Engineer: The target is the Zn-ribbon domain-containing OB-fold protein from a Candidatus Bathyarchaeota archaeon: MAEAQPFTIEQWYNFLSEGKLMAVRCRNCGAKYLPPKPVCTNCYSRRLEWISLKPTGRLITYTIIHVAPERFQQFVPYAYGIVEFEDGLRLPGMIRDIDHGEIQIGMELELSFEPAVEDWPKWPRYYFRPVKH

The starting nanobody, numbered sequentially along the chain, is: QVQLQESGGGLVQAGSSLRLACAATGSFDEIAIYGWYRQAPGKQRGMVAIIIFFFGPDYADSVKGRFTISRDNAKNTVYLQMNSLKPEDTATYYCHALILTQRGSEAQLYQYWGQGTQVTVSS

Modelled complex:
Amino acid sequence: MAEAQPFTIEQWYNFLSEGKLMAVRCRNCGAKYLPPKPVCTNCYSRRLEWISLKPTGRLITYTIIHVAPERFQQFVPYAYGIVEFEDGLRLPGMIRDIDHGEIQIGMELELSFEPAVEDWPKWPRYYFRPVKH
Amino acid sequence: QVQLQESGGGLVQAGSSLRLACAATGSFDEIAIYGWYRQAPGKQRGMVAIIIFFFGPDYADSVKGRFTISRDNAKNTVYLQMNSLKPEDTATYYCHALILTQRGSEAQLYQYWGQGTQVTVSS
């Protein structure tokens, strides 16, 4: 009997809080989704599976944003970018823990989960930071 | 190359509704964030509502329950439905978009602002 794990943003966030970056793969056609989708948009199958990704990727592009909701004003101005992980899967997010002048396209970044905003929707509760060595 | 055009502003009495629209035109691949911001005279520009990729919308506390942001991907347009308008909603409303453009092997992420549309709510 297969365990019923919903392919939802909530479940995806639960994996993130455990330090796991997960994508979804269609068992029928092999299409992959990051973030998850509840059904394959290529072949419409509901036969899906969670797959683990290395939580590091490379920075494709970014910009510096000077406006934010009040809960993010402490970060303004903040860097926001798109990171490409395994298999070309991409995720957008805030870039932290680096001086903006040191950010370079193509640099390796790791995904980090921040559980801090208790009375707020769970998004955006992840960010990217330089990989530590 | 990418332009944002707001519409739907005007002068209304308190308790009325308005619907703002922001249409994005030009060459681009994806809009990562849509947002509405407003600025009253003597105030800083503040967030009203945003949509980020696959996440649901978020609102400033002052408009929650009265305003609804939505998008029509076929028209590349974001809307702000403003119900139960109050005099403190008087401001210039600006559309903001964070847009991805992919050209060959290079990707660029740019911010665009509309020119603003005035909303005036009389008591």
């Amino acid at each position: 009997m297969a365990e019923a794990q919903p392919f939802t943003i909530e479940q995806w966030y639960n994996f993130l809080s455990e330090g796991k970056l997960m994508a979804v793969r269609c068992r029928n056609c092999g299409a992959k989704y990051l973030p998850p989708k509840p059904v394959c948009t290529n072949c419409y199958s509901r036969r899906l599976e969670w797959i683990s990704l290395k939580p590091t990727g490379r920075l494709i592009t970014y910009t510096i944003i000077h406006v934010a909701p009040e809960r993010f004003q402490q970060f303004v101005p903040y860097a926001y970018g798109i990171v490409e992980f395994e298999d070309g899967l991409r995720l957008p997010g805030m870039i932290r823990d680096i001086d903006h002048g040191e950010i370079q396209i193509g640099m390796e970044l790791e995904l980090s989960f921040e559980p801090a905003v208790e009375d707020w929707p769970k998004w955006p509760r992840y960010y990217f930071r330089p990989v530590k060595h | 190359q990418v332009q944002l055009q707001e519409s739907g502003g005007g002068l209304v009495q308190a308790g009325s509704s308005l619907r703002l629209a922001c249409a994005a035109t030009g060459s681009f691949d994806e809009i990562a964030i849509y947002g509405w911001y407003r600025q009253a005279p003597g105030k800083q520009r503040g967030m009203v509502a945003i949509i980020i990729f696959f996440f649901g919308p978020d609102y400033a506390d002052s408009v929650k329950g009265r305003f609804t942001i939505s998008r029509d991907n076929a028209k590349n347009t974001v809307y702000l439905q403003m119900n139960s308008l109050k005099p403190e909603d008087t401001a210039t409303y600006y559309c903001h978009a964070l847009i991805l453009t992919q050209r060959g092997s290079e990707a660029q992420l740019y911010q665009y602002w509309g020119q603003g549309t005035q909303v005036t709510v009389s008591s």

Analyst: All structures and binding effects here are computed predictions, not measurements.

Engineer: How would the binder fare with F53V+G56K+L98R+L109I?

Analyst: Likely far worse than the start. In the starting binder, CDR2's F53 rests on target P92 and G56 hydrogen-bonds through its backbone to W123, while CDR3's L98 and L109 lie against target Y80. The variant cannot be placed reliably, so no single swap can be blamed.

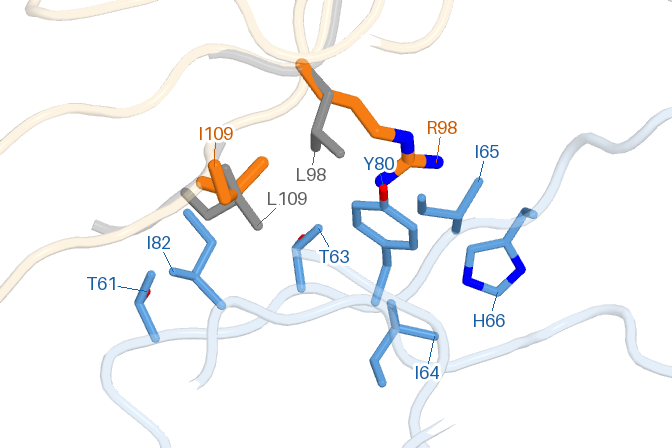
L109I and L98R laid onto the earlier pose near target T61, T63 and Y80, with old side chains gray, new ones orange and target residues blue. Dashes in these pictures mark polar contacts in a single prediction; some don't hold up in repeat predictions, and the text doesn't count them.

Engineer: Should F54I+G56N+P57K+L109F go in?

Analyst: No, predicted binding falls sharply. Binder F54 starts against target P35, L91 and P92, L109 spans target T61 to T63 and Y80, and P57 has no lasting partner. Again no trustworthy pose emerges to explain the loss.

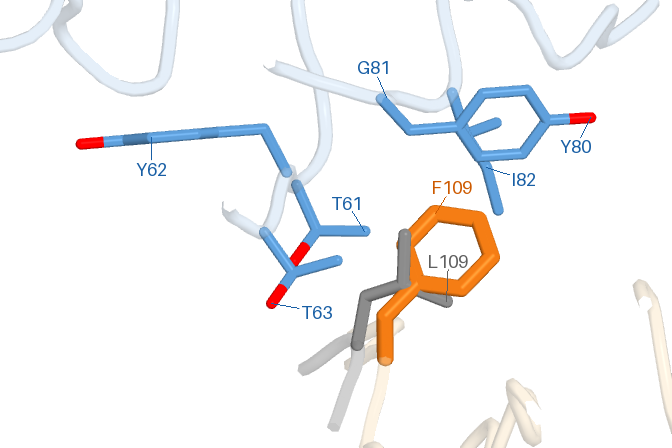
L109F beside target T61, Y62, T63 and Y80.

Engineer: Does F55Y+H96S damage the interface?

Analyst: Yes, binding likely suffers. Binder Y55 keeps target W123, adds P124 and hydrogen-bonds to Y13. But in CDR3, S96 gives up histidine's faint contact with target V67, and binder Q111 loses its hold on target T63, I64 and I65. Those losses may outweigh the new bond.

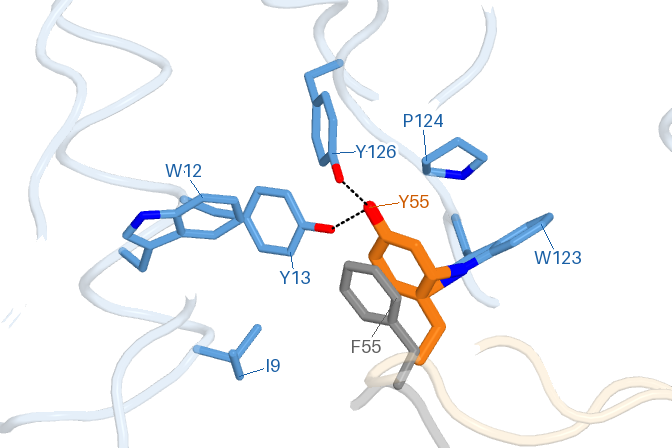
F55Y among target Y13, W123 and P124.

Engineer: Does A32H+D58I improve or worsen binding?

Analyst: It is predicted to improve it, and this becomes the working design. In CDR1, where alanine had no stable contact, H32 hydrogen-bonds to target Y80 and nestles against I82 and P92. In CDR2, I58 trades aspartate's salt bridge with target R71 for nonpolar contact with W120, keeping W123. Both plausibly bury more surface, though their shares are unknown.

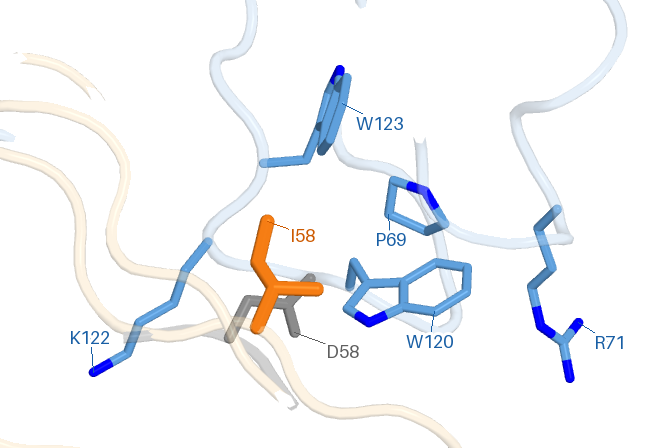
D58I near target R71, W120 and W123.

Engineer: How would I33F+F53W+F54M+G56E compare with that?

Analyst: Likely on par, so the working design stays. Binder F33 still meets target Y80, W53 spreads from P92 onto P35 and L91, and M54 keeps P35 but lets go of L91. Binder E56 forms a salt bridge with target K122, while H32 loses its packing against Y80. Gains and losses may cancel.

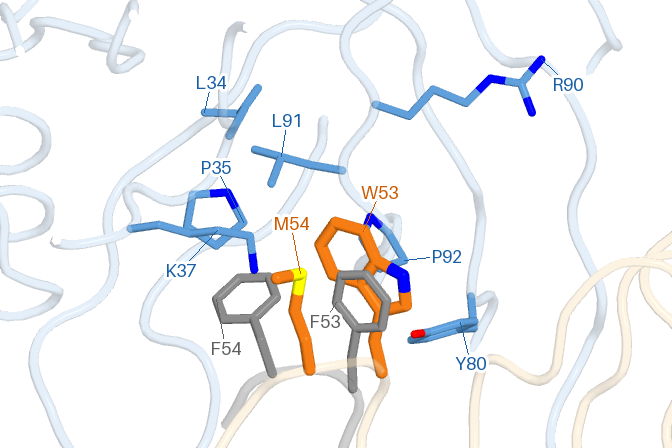
F53W and F54M by target P35, L91 and P92.

Engineer: Is H96Y worth including?

Analyst: Yes, it is predicted to boost binding and joins the working design. Binder H96 only grazes target V67, whereas tyrosine settles against it. This swap comes alone, so it earns the credit, probably because the larger ring covers the nonpolar valine better.

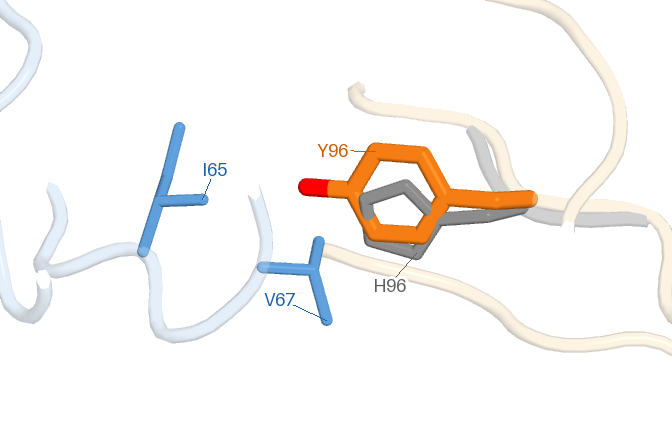
H96Y next to target I65 and V67.

Engineer: Does F54Y+G56R harm the interface?

Analyst: No, binding likely holds, with no gain to keep. Binder Y54 only brushes target P35, and R56 loses glycine's slight contact with K122. Nearby, binder F55 shifts from target P124 to W12 and W123, suggesting that this loop can rearrange at little cost.

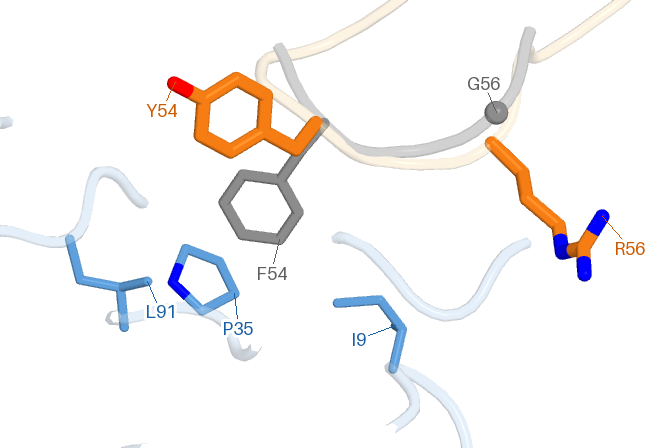
F54Y and G56R, with target I9, P35 and L91.

Engineer: Which way does I50L+F53I+L100R+A107G move binding?

Analyst: Downward, by prediction. Binder L50 skims target P69 as before, but I53 loosens on P92, and G107 keeps only its backbone bond to T61. Binder R100 still touches target I82 but brings a positive charge near R90, and Q102 loses its hydrogen bond to that arginine. Repulsion and thinner packing are both plausible causes.

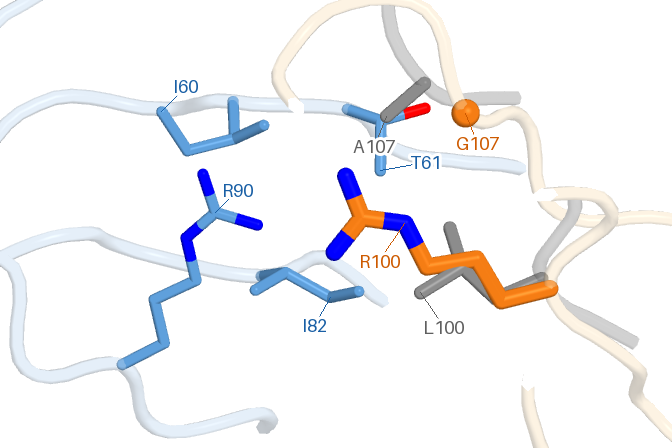
L100R and A107G near target T61, I82 and R90.

Engineer: How would the binder do with A107I alone?

Analyst: Likely level with the working design, which stays. Isoleucine preserves alanine's contact and backbone bond with target T61 and also reaches I60. Binder Q102's bond to target R90 goes again, so that loss need not be costly.

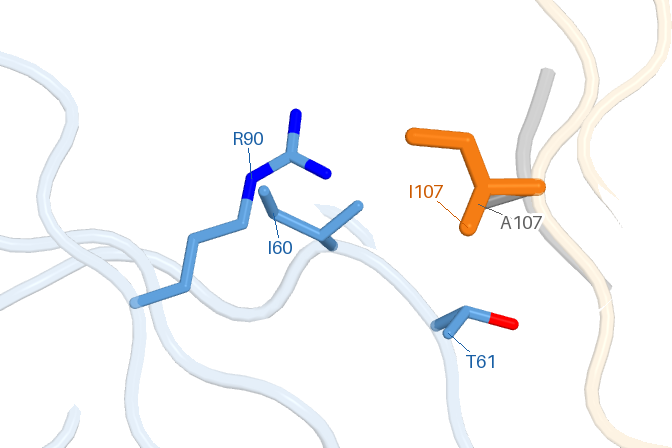
A107I with target I60, T61 and R90.

Engineer: Should I33V+L109F be adopted?

Analyst: No, it is predicted to undermine binding severely. Binder V33 loses isoleucine's light contacts with target I65, Y78 and Y80. Binder F109 touches the same target residues as leucine: T61, Y62, T63, Y80 and I82. The contacts don't explain so large a drop, though the ring may fit poorly.

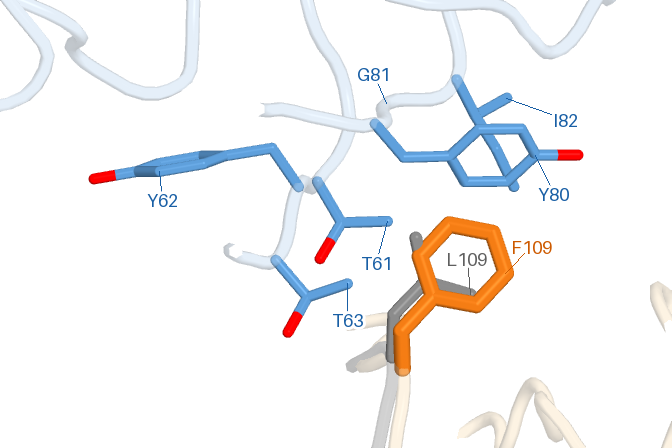
L109F against target T61, T63, Y80 and I82.

Engineer: Does I33F+A107R hurt the interface?

Analyst: Yes, binding likely weakens. Binder F33 retains only a glancing contact with target Y78. Binder R107 loses both the snug fit and the backbone bond to target T61. Since I33F also appears in a neutral round, arginine is the likelier culprit, though it isn't isolated.

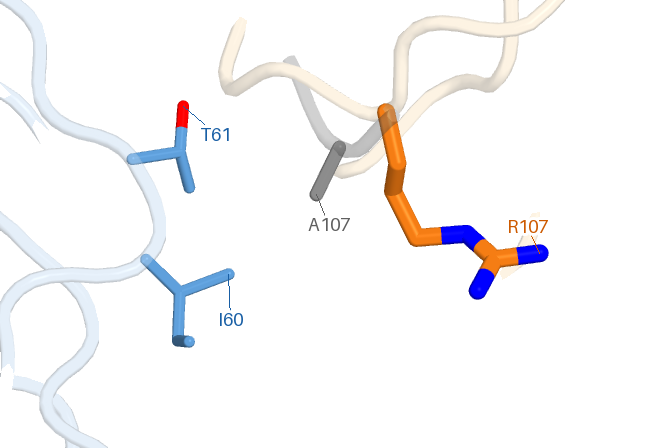
A107R beside target I60 and T61.

Engineer: Is binding better or worse with I58F+L100E+A107I+Q108R?

Analyst: Better, as modelled, and the working design takes all four. Binder F58 adds target W120 to isoleucine's partners, K122 and W123. Binder E100 keeps leucine's contact with target I82 and forms a salt bridge with R90. Binder I107 reaches target I60, while R108, like glutamine, hardly meets T61. A107I looks neutral alone, so the aromatic contact and charge pair are the likelier contributors.

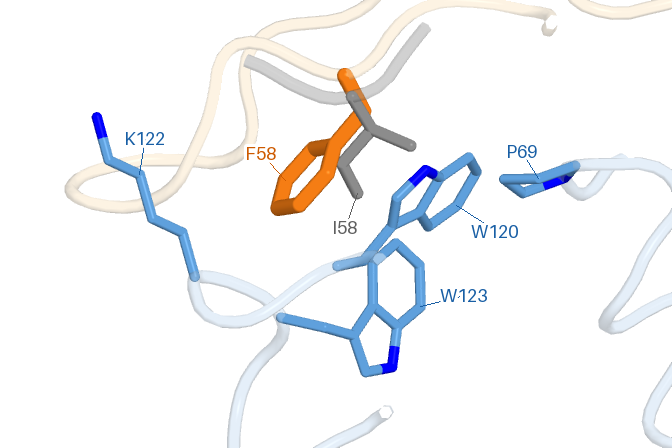
I58F among target W120, K122 and W123.

Engineer: Where would L109I leave the binder?

Analyst: Likely below the working design. Isoleucine still lies along target T61 to T63 and Y80, but misses I82. Branching nearer the backbone may spoil leucine's fit. Every variant replacing binder L109 so far ranks lower, which suggests that shape matters here as well as hydrophobicity.

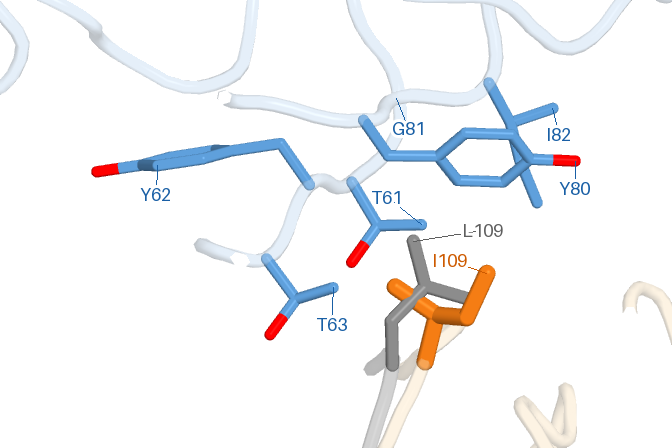
L109I near target T61, T63, Y80 and I82.

Engineer: Does F54N deserve a place?

Analyst: It's optional, since predicted binding is about the same, and the working design keeps phenylalanine. Asparagine gives up target P35, and binder I107 slips off target I60. Apparently neither contact contributes much.

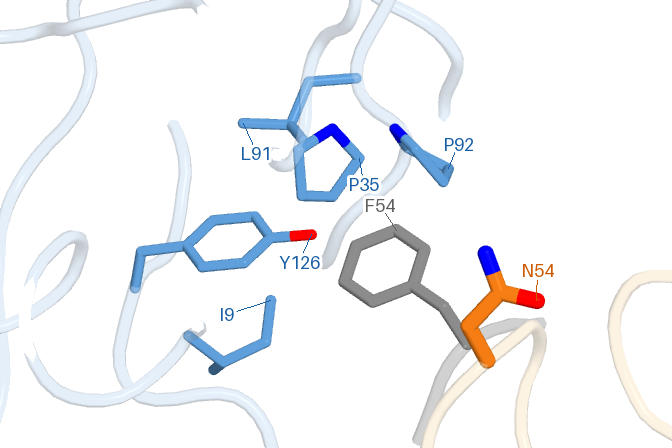
F54N with target P35, L91 and P92.

Engineer: Does F54L+F55Q+F58D+Y96H damage binding?

Analyst: Yes, it likely does. Binder L54 reaches beyond target P35 to I9, W12 and Y126, with a backbone bond to Y13, while Q55 keeps P124 and trades Y126 for R125. But D58 leaves target W120, K122 and W123 for a salt bridge with R71, H96 scarcely reaches V67, and binder H32 loses its bond to Y80. Undoing the earlier changes at 58 and 96 probably outweighs the new contacts.

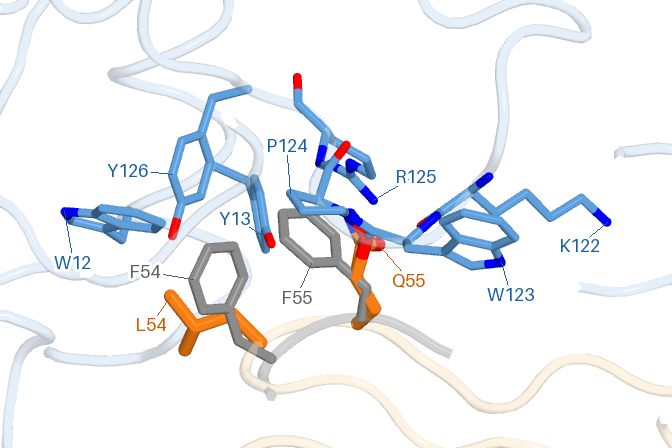
F54L and F55Q near target W12, Y13, P124 and Y126, with the old binder laid onto the new pose.

Engineer: Which design is best overall, and what does this target want?

Analyst: The best carries A32H+D58F+H96Y+L100E+A107I+Q108R and is predicted to bind far better than the start, with a confidently modelled interface: QVQLQESGGGLVQAGSSLRLACAATGSFDEIHIYGWYRQAPGKQRGMVAIIIFFFGPFYADSVKGRFTISRDNAKNTVYLQMNSLKPEDTATYYCYALIETQRGSEIRLYQYWGQGTQVTVSS

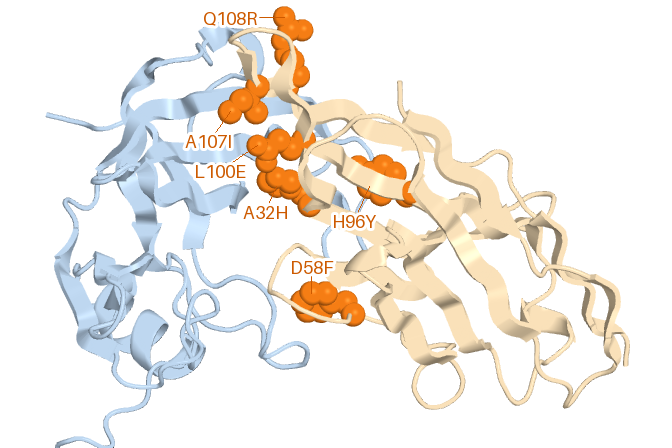
The final complex, with the target pale blue, the binder pale orange and side chains that differ from the start as orange spheres.

Analyst: The predictions favor well-fitted nonpolar contacts supported by polar ones. On the target's strands, they favor leucine at binder 109 across T61 to T63, Y80 and I82, histidine at 32 bonding to Y80, and glutamate at 100 facing R90. On its loops, they favor tyrosine at binder 96 against V67 and phenylalanine at 58 against W120 and W123. Of these gains, only tyrosine's is isolated.

Binder 54 looks tolerant, and 107 accepts alanine or isoleucine with its backbone bond to target T61 intact. The predictions argue against isoleucine at binder 109 and, on evidence from combined swaps, against phenylalanine there, arginine at 100 or 107, serine at 96, and a return to aspartate at 58.